# Tuning a minibinder against a MarR family regulator

The target was a DNA-binding transcriptional regulator of the MarR family from Actinomycetes, possibly a single domain of it: MKAPAPTRTAPAQGWCALSLLHGRIEARIERALQTAYDLSVREFSLLDVLSKQHDGEGGHLQMKQVADAVVLSQSATTRLVTRLEERGLLSRYLCPTDRRGIYTNVSDAGLELLETARPVHDAALSEALDEAGREPHLSPLVEAVRALGAG

The starting design was a 90-residue minibinder: GRRLVSERRIDERYRVRVYEVGGDYLVIIEYEDPWNSLRAAMNAEQLREFLRLLDAVEEGRRDVEEGMYEVMRFAHQYYQHWVEALRARR

Predicted complex (target, then binder):
Amino acid sequence: MKAPAPTRTAPAQGWCALSLLHGRIEARIERALQTAYDLSVREFSLLDVLSKQHDGEGGHLQMKQVADAVVLSQSATTRLVTRLEERGLLSRYLCPTDRRGIYTNVSDAGLELLETARPVHDAALSEALDEAGREPHLSPLVEAVRALGAG
Amino acid sequence: GRRLVSERRIDERYRVRVYEVGGDYLVIIEYEDPWNSLRAAMNAEQLREFLRLLDAVEEGRRDVEEGMYEVMRFAHQYYQHWVEALRARR
């Protein structure tokens, strides 16, 4: 079997550590949000992304932009939107200035849930990072994550 | 369950589906992809008016963009009825 260059072996080791850290963080947040709010990590991310759609130039987000931001297929994103809409956390609206567009916005209830859930999300993240930081094989990655957040 | 009663396409860009649900109707309008979709719950009288507006577009009596906007505005009056129907099923 033909072996690749040595640098690919080193990145594979780093990838395994990164995958482990990511999996632990995501599982901790998922557990906290599901327990407290019956809310998945992806649903939280979707609410967060849509809550900011009017903060910049360009106005409404298109499906592709939302799906990219939450790292899902367009069909999976649509199913999540429908579930949040069912819960009254998102609603559809027609834009009077863009006659082609049927758009989605975060409802007042959705904004309230997002703001209430954010400390729980952030606490779960912090706890997961603290736990992982005590393990020598993950500690360098935890430090990197925290350094990025310090900027 | 719901039963598909009608499906129409307007100018390759819009898909309009009507389902019968327990004596009422669920209307779904898509523009180009599932994200750009609007849903409404209507009774038979409301559906008749909805279809009158849609027929005008399909038959070329209204501009597609202007006419479909009017169709969607009409349906959106009944969007909250659809949301309430969803909650009732839970």

The site on the target had a helical part, which included Met63, Glu85 and Glu86, and a strand running through Arg92 into a loop. That loop mixed hydrophobic Leu94 and Ile102 with positively charged Arg99 and Arg100. The binder met these surfaces with its strands, a loop around Trp35 and its second helix.

All structures and outcomes here were computed by a structure prediction model, not measured, and real binding may differ. Each variant was made from the best design so far, called the reference, and compared with it.

## Around the target's arginine pair

Tyr31→Phe, in the binder's third strand, left the score about where it was. Both rings rested against the target's Arg100, which suggests that the tyrosine hydroxyl contributed little in this setting. The starting design remained the reference.

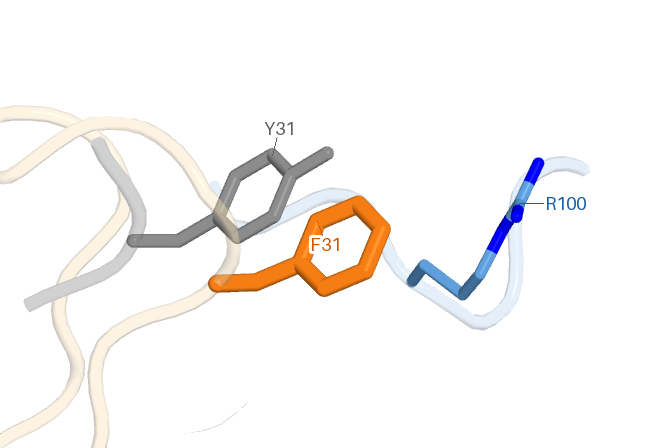
Tyr31→Phe beside target Arg100, with the old side chain in gray, the new one in orange and the target in blue. Dashes in these pictures mark polar contacts in a single prediction; some don't hold up in repeat predictions, and the text doesn't count them.

Pro34→Leu/Ser37→Val/Tyr69→Arg was predicted to bind worse. In the reference, binder Pro34 had grazed the target's Arg92, Ser37 had formed a backbone hydrogen bond to it, and Tyr69 had leaned on the target's Arg99. The variant could not be placed reliably, so its contacts were unknown. Setting one arginine beside another may have caused repulsion, but the three changes could not be separated.

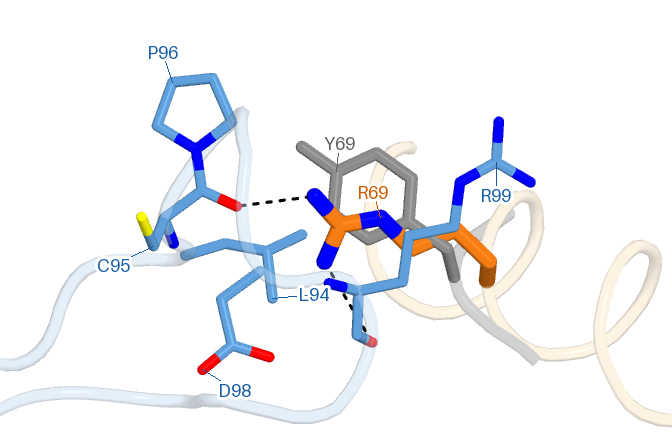
Tyr69→Arg with target Leu94, Cys95, Pro96, Asp98 and Arg99.

## The binder's tip, loop and helices

At the binder's C-terminus, Arg90→Met made no real difference to the score and was not kept. Arginine had lain against the target's Glu86, which methionine only brushed. Elsewhere, binder His76 gained a hydrogen bond to the backbone of target Arg92, while binder Arg73 lost touch with target Leu94.

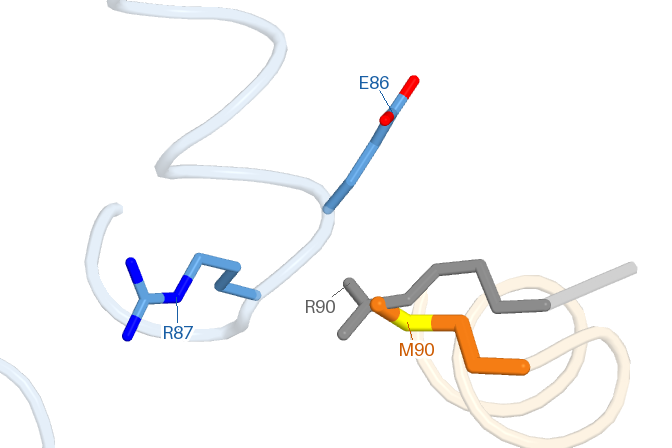
Arg90→Met near the target's Glu86 and Arg87.

The variant Trp35→Leu/Ser37→Pro/Tyr69→Arg was inferior by the score. The binder's Trp35 had nestled against target Met63, Val66 and Val81, and both it and Ser37 had made backbone hydrogen bonds to target Arg92. No trustworthy arrangement emerged for the new complex. Proline lacks a backbone NH and often disrupts strands, making it a suspect, although Tyr69→Arg had also been present in the earlier triple change.

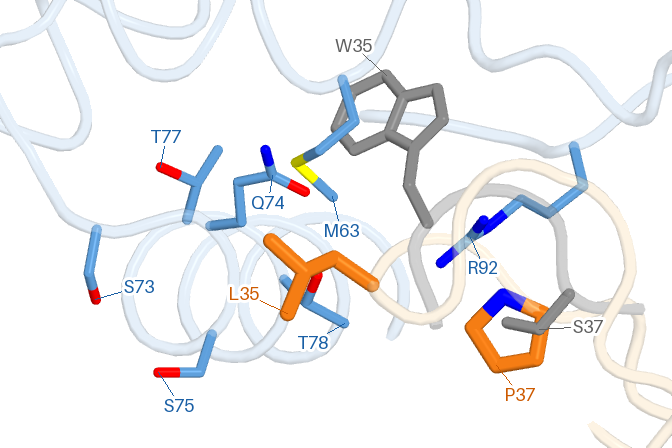
Trp35→Leu/Ser37→Pro laid onto the reference's pose, with target residues including Met63, Gln74, Thr77 and Arg92.

His76→Leu, in the second helix, was predicted to bind better and became the reference. Histidine and leucine both sat against the target's Leu94, so the partner stayed the same while the chemistry changed. A likely explanation is that a nonpolar side chain suited this hydrophobic patch better than a polar ring, which is more costly to withdraw from water.

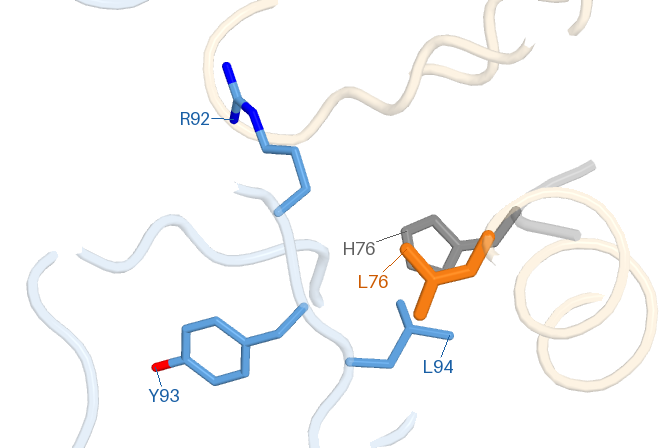
His76→Leu facing target Arg92, Tyr93 and Leu94.

With Glu58→Leu, in the first helix, predicted binding was essentially unchanged. Neither side chain kept up any contact with the target, so the added hydrophobic surface had no evident partner there. Glu58 stayed.

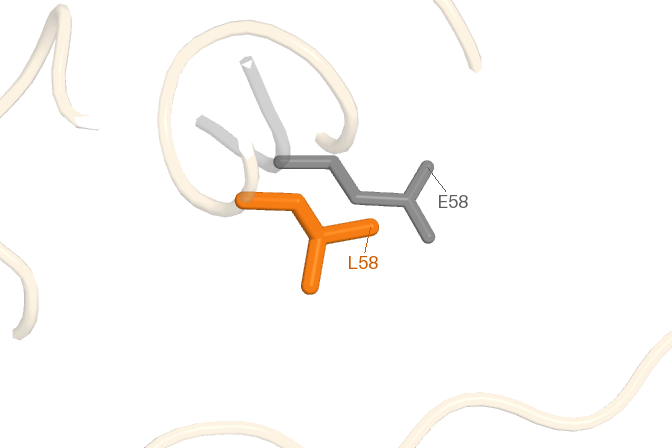
Glu58→Leu, with no target residue near enough to draw.

## The binder's strands and their neighbours

Arg13→Glu/Trp35→Ile/Val83→Leu was superior by the score, and all three changes were carried forward. In the second strand, Arg13 had held a positive charge near the target's Arg100, and glutamate turned that pairing into a salt bridge. Ile35 kept the tryptophan's contacts with target Met63 and Val81 and its backbone hydrogen bond to Arg92, and also reached Thr77 and Thr78. Leu83, like the valine, only skimmed the target.

Binder Tyr31 also picked up target Gly101 and Ile102, and binder Trp82 met target Glu86. Relief of charge repulsion and a better fit of the loop are both plausible reasons for the gain, but no single change could be credited.

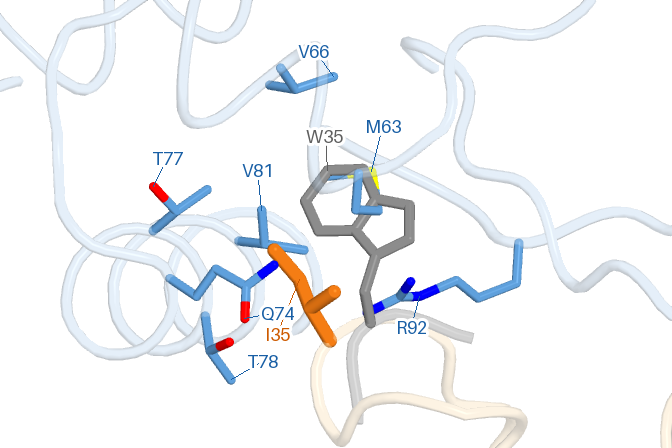
Trp35→Ile among target Met63, Val66, Gln74, Thr77, Thr78, Val81 and Arg92.

Predicted binding was far worse for Tyr31→Gln/Glu65→Pro/Trp82→Tyr. Where Tyr31 had covered the target's Arg100, Gly101 and Ile102, glutamine hardly reached Ile102. Pro65 gave up the glutamate's salt bridge to target Arg100, and Tyr82 retained only a glancing contact with target Glu86, whereas tryptophan had pressed on Glu85 and Glu86. The interface thinned in several places at once, and proline may also have disturbed the second helix.

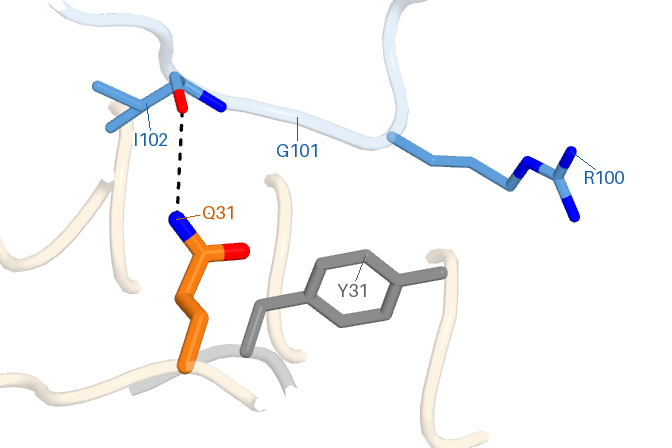
Tyr31→Gln next to target Arg100, Gly101 and Ile102.

Arg39→Glu, in the fourth strand, came out inferior by the score. The change removed a positive charge close to the target's Arg92, but the glutamate found no lasting partner. Binder Tyr31 lost target Gly101 and Ile102, binder Ile35 traded target Thr78 for Gln74, and the second helix gained contacts at target Glu85 and Glu86. These mixed shifts did not clearly explain the result, but removing a like-charge pairing was evidently no guarantee of improvement.

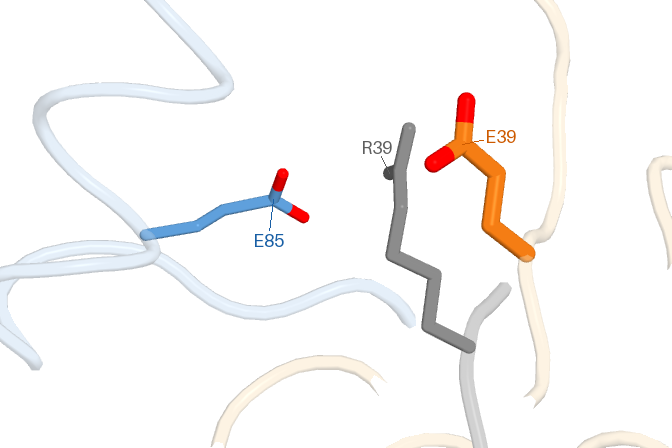
Arg39→Glu shown with target Glu85.

Tyr31→Glu/Met72→Leu/Leu76→Trp was predicted to bind far worse. Glu31 touched the target's Gly101 and hydrogen-bonded to the backbone of Ile102, but no longer lay along Arg100. Leu72 and Trp76 kept their predecessors' partners, including target Leu94. Binder Tyr69, however, came away from target Leu94 and Pro96, and binder Trp82 from target Glu86. A charge at 31 or extra bulk at 76 could have been responsible, though neither was tested alone.

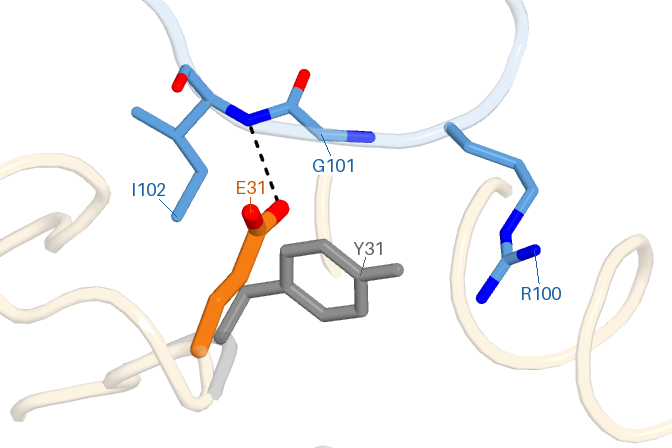
Tyr31→Glu alongside target Arg100, Gly101 and Ile102.

## The target's helices and the edge of its loop

Ile35→Leu scored about level with the reference, so isoleucine was retained. Leucine preserved the contacts with target Met63, Thr77 and Thr78 and the backbone hydrogen bond to Arg92, while exchanging Val81 for Gln74. This surface seemed to accept either branching pattern in a medium-sized hydrophobic side chain.

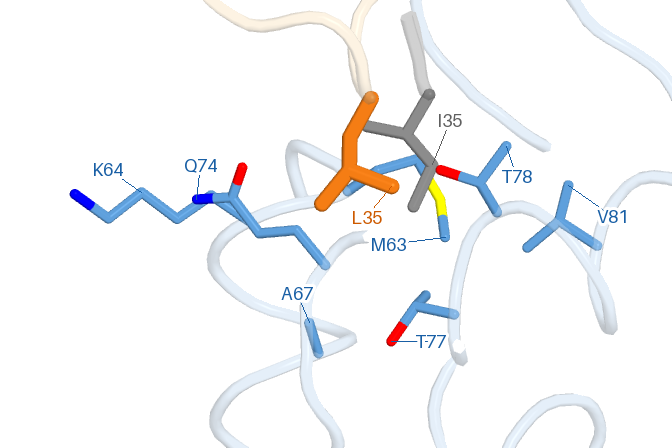
Ile35→Leu amid target residues including Met63, Gln74, Thr77, Thr78 and Val81.

In the second strand, Tyr14→Thr was inferior by the score. Tyrosine had rested on the target's Arg100, which the shorter threonine scarcely reached. Aromatic rings pair well with arginine's flat, charged end, and losing that cover probably mattered more than the new contact between binder Met72 and the same arginine.

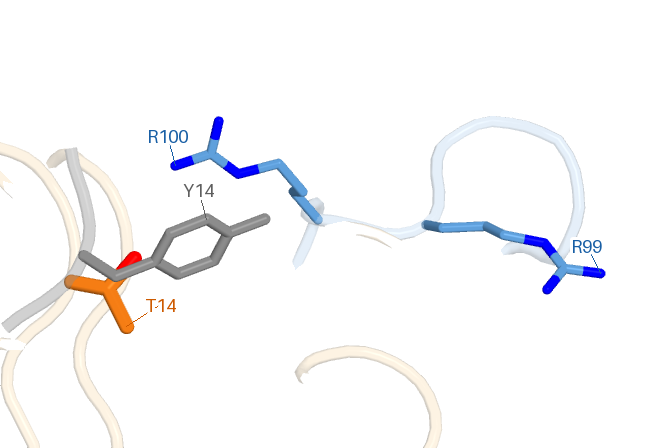
Tyr14→Thr near target Arg99 and Arg100.

For Tyr31→Trp, the prediction was far worse binding. Tyrosine had fitted against the target's Arg100, Gly101 and Ile102, but with tryptophan the model could not settle on a dependable complex. Since phenylalanine had been tolerated earlier, the larger double ring may simply have been too big for the space.

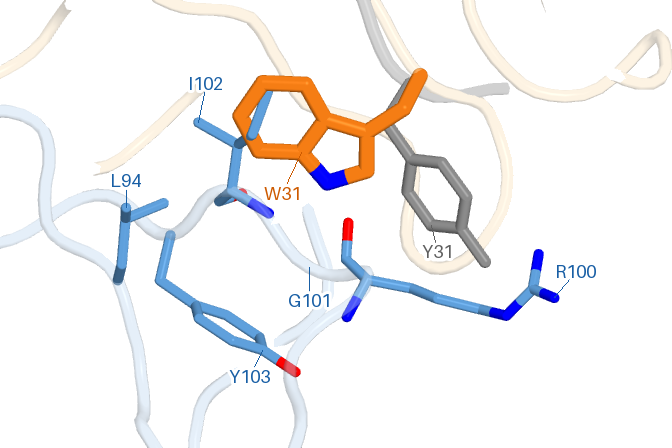
Tyr31→Trp laid onto the reference's pose, with target Leu94, Arg100, Gly101, Ile102 and Tyr103.

## Along the binder's second helix

Glu66→Leu was predicted to bind worse. Both side chains made only slight contact with the target's Arg99, although Glu66 had formed a salt bridge with it in the starting design. Farther off, binder Tyr31 lost target Gly101 and Ile102, and binder Ile35 lost target Thr77. A negative charge near this basic loop may have helped even without close contact.

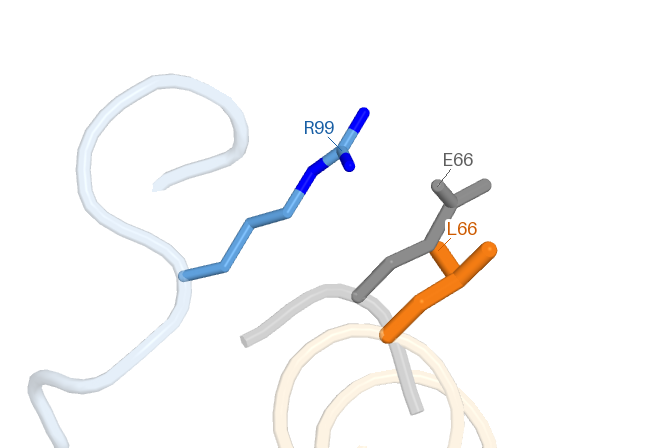
Glu66→Leu beside target Arg99.

Near the end of the helix, Leu86→Arg was neither superior nor inferior by the score and was not adopted. The binder's leucine had leaned on the target's Glu86, and arginine formed a salt bridge with it instead. Salt bridges at the edge of an interface compete with water, which may explain the even trade.

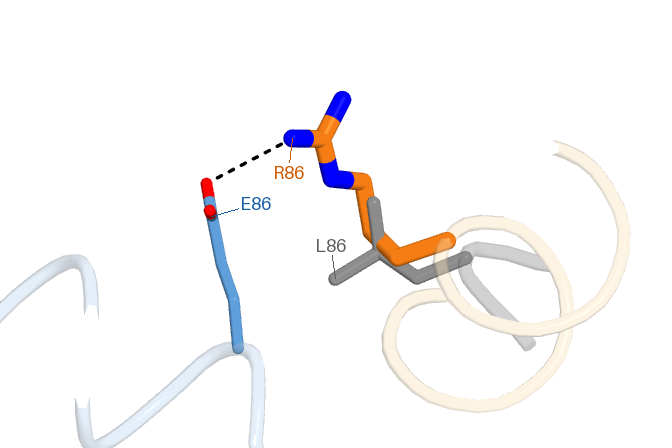
The binder's Leu86→Arg opposite the target's Glu86.

## Where the third strand meets the target's loop

Tyr31→Val was superior by the score and became the reference. Valine kept contact with the target's Arg100 but let go of Gly101 and Ile102. Its neighbours gained salt bridges, binder Glu32 with target Arg100 and binder Asp33 with target Lys64. Binder Ile35 reached target Gln74 while losing Thr78 and its backbone hydrogen bond to Arg92, and binder Met72 left target Leu94. A compact residue well suited to strands may have allowed the adjoining loop to settle into a more favorable position.

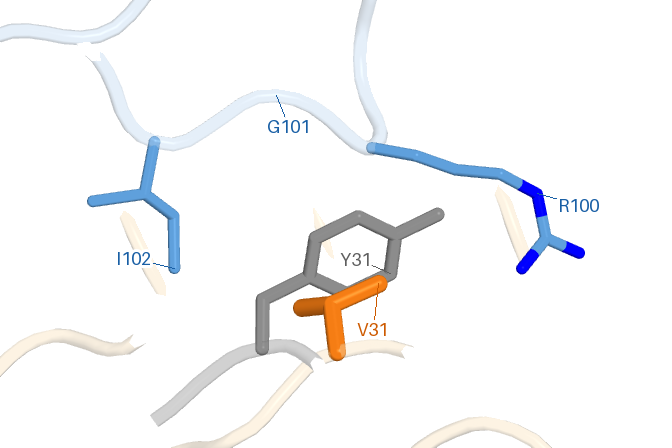
Tyr31→Val with target Arg100, Gly101 and Ile102.

## The whole interface

The best design overall carried Arg13→Glu/Tyr31→Val/Trp35→Ile/His76→Leu/Val83→Leu. It was far superior to the start by the score, and its interface was predicted with confidence.

Its sequence was: GRRLVSERRIDEEYRVRVYEVGGDYLVIIEVEDPINSLRAAMNAEQLREFLRLLDAVEEGRRDVEEGMYEVMRFALQYYQHWLEALRARR

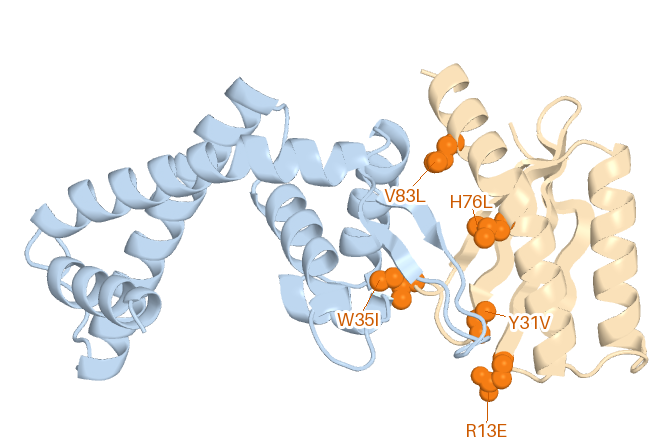
The final complex, with the target in pale blue, the binder in pale orange and the side chains that differ from the start as orange spheres.

Around the target's Arg99 and Arg100, the predictions favored acidic and aromatic partners. Binder Tyr14 and Glu66 each outperformed a single replacement, while Glu13 arrived as part of a group. At binder position 31, compact valine did best, tyrosine and phenylalanine were comparable, and tryptophan was far inferior. Glutamine and glutamate there appeared only in combined variants, both predicted to bind far worse.

On the hydrophobic patches, the predictions favored medium-sized aliphatic side chains: leucine at binder position 76 against target Leu94, and isoleucine or leucine at 35 against target Met63. In the final model, binder Leu38 and Met72 covered target Ile102, binder Tyr69 lay along the target's loop from Leu94 to Arg99, and binder Tyr79 hydrogen-bonded to target Glu85 and the backbone of Arg92. None of those four was varied alone.

The changes tried at binder positions 58, 86 and 90 made little difference. The predictions argued against extra bulk at 31, threonine at 14, leucine at 66 and glutamate at 39. Less firmly, since they came with other changes, arginine at 69 and proline within the binder's contacting strand or helix also looked best avoided.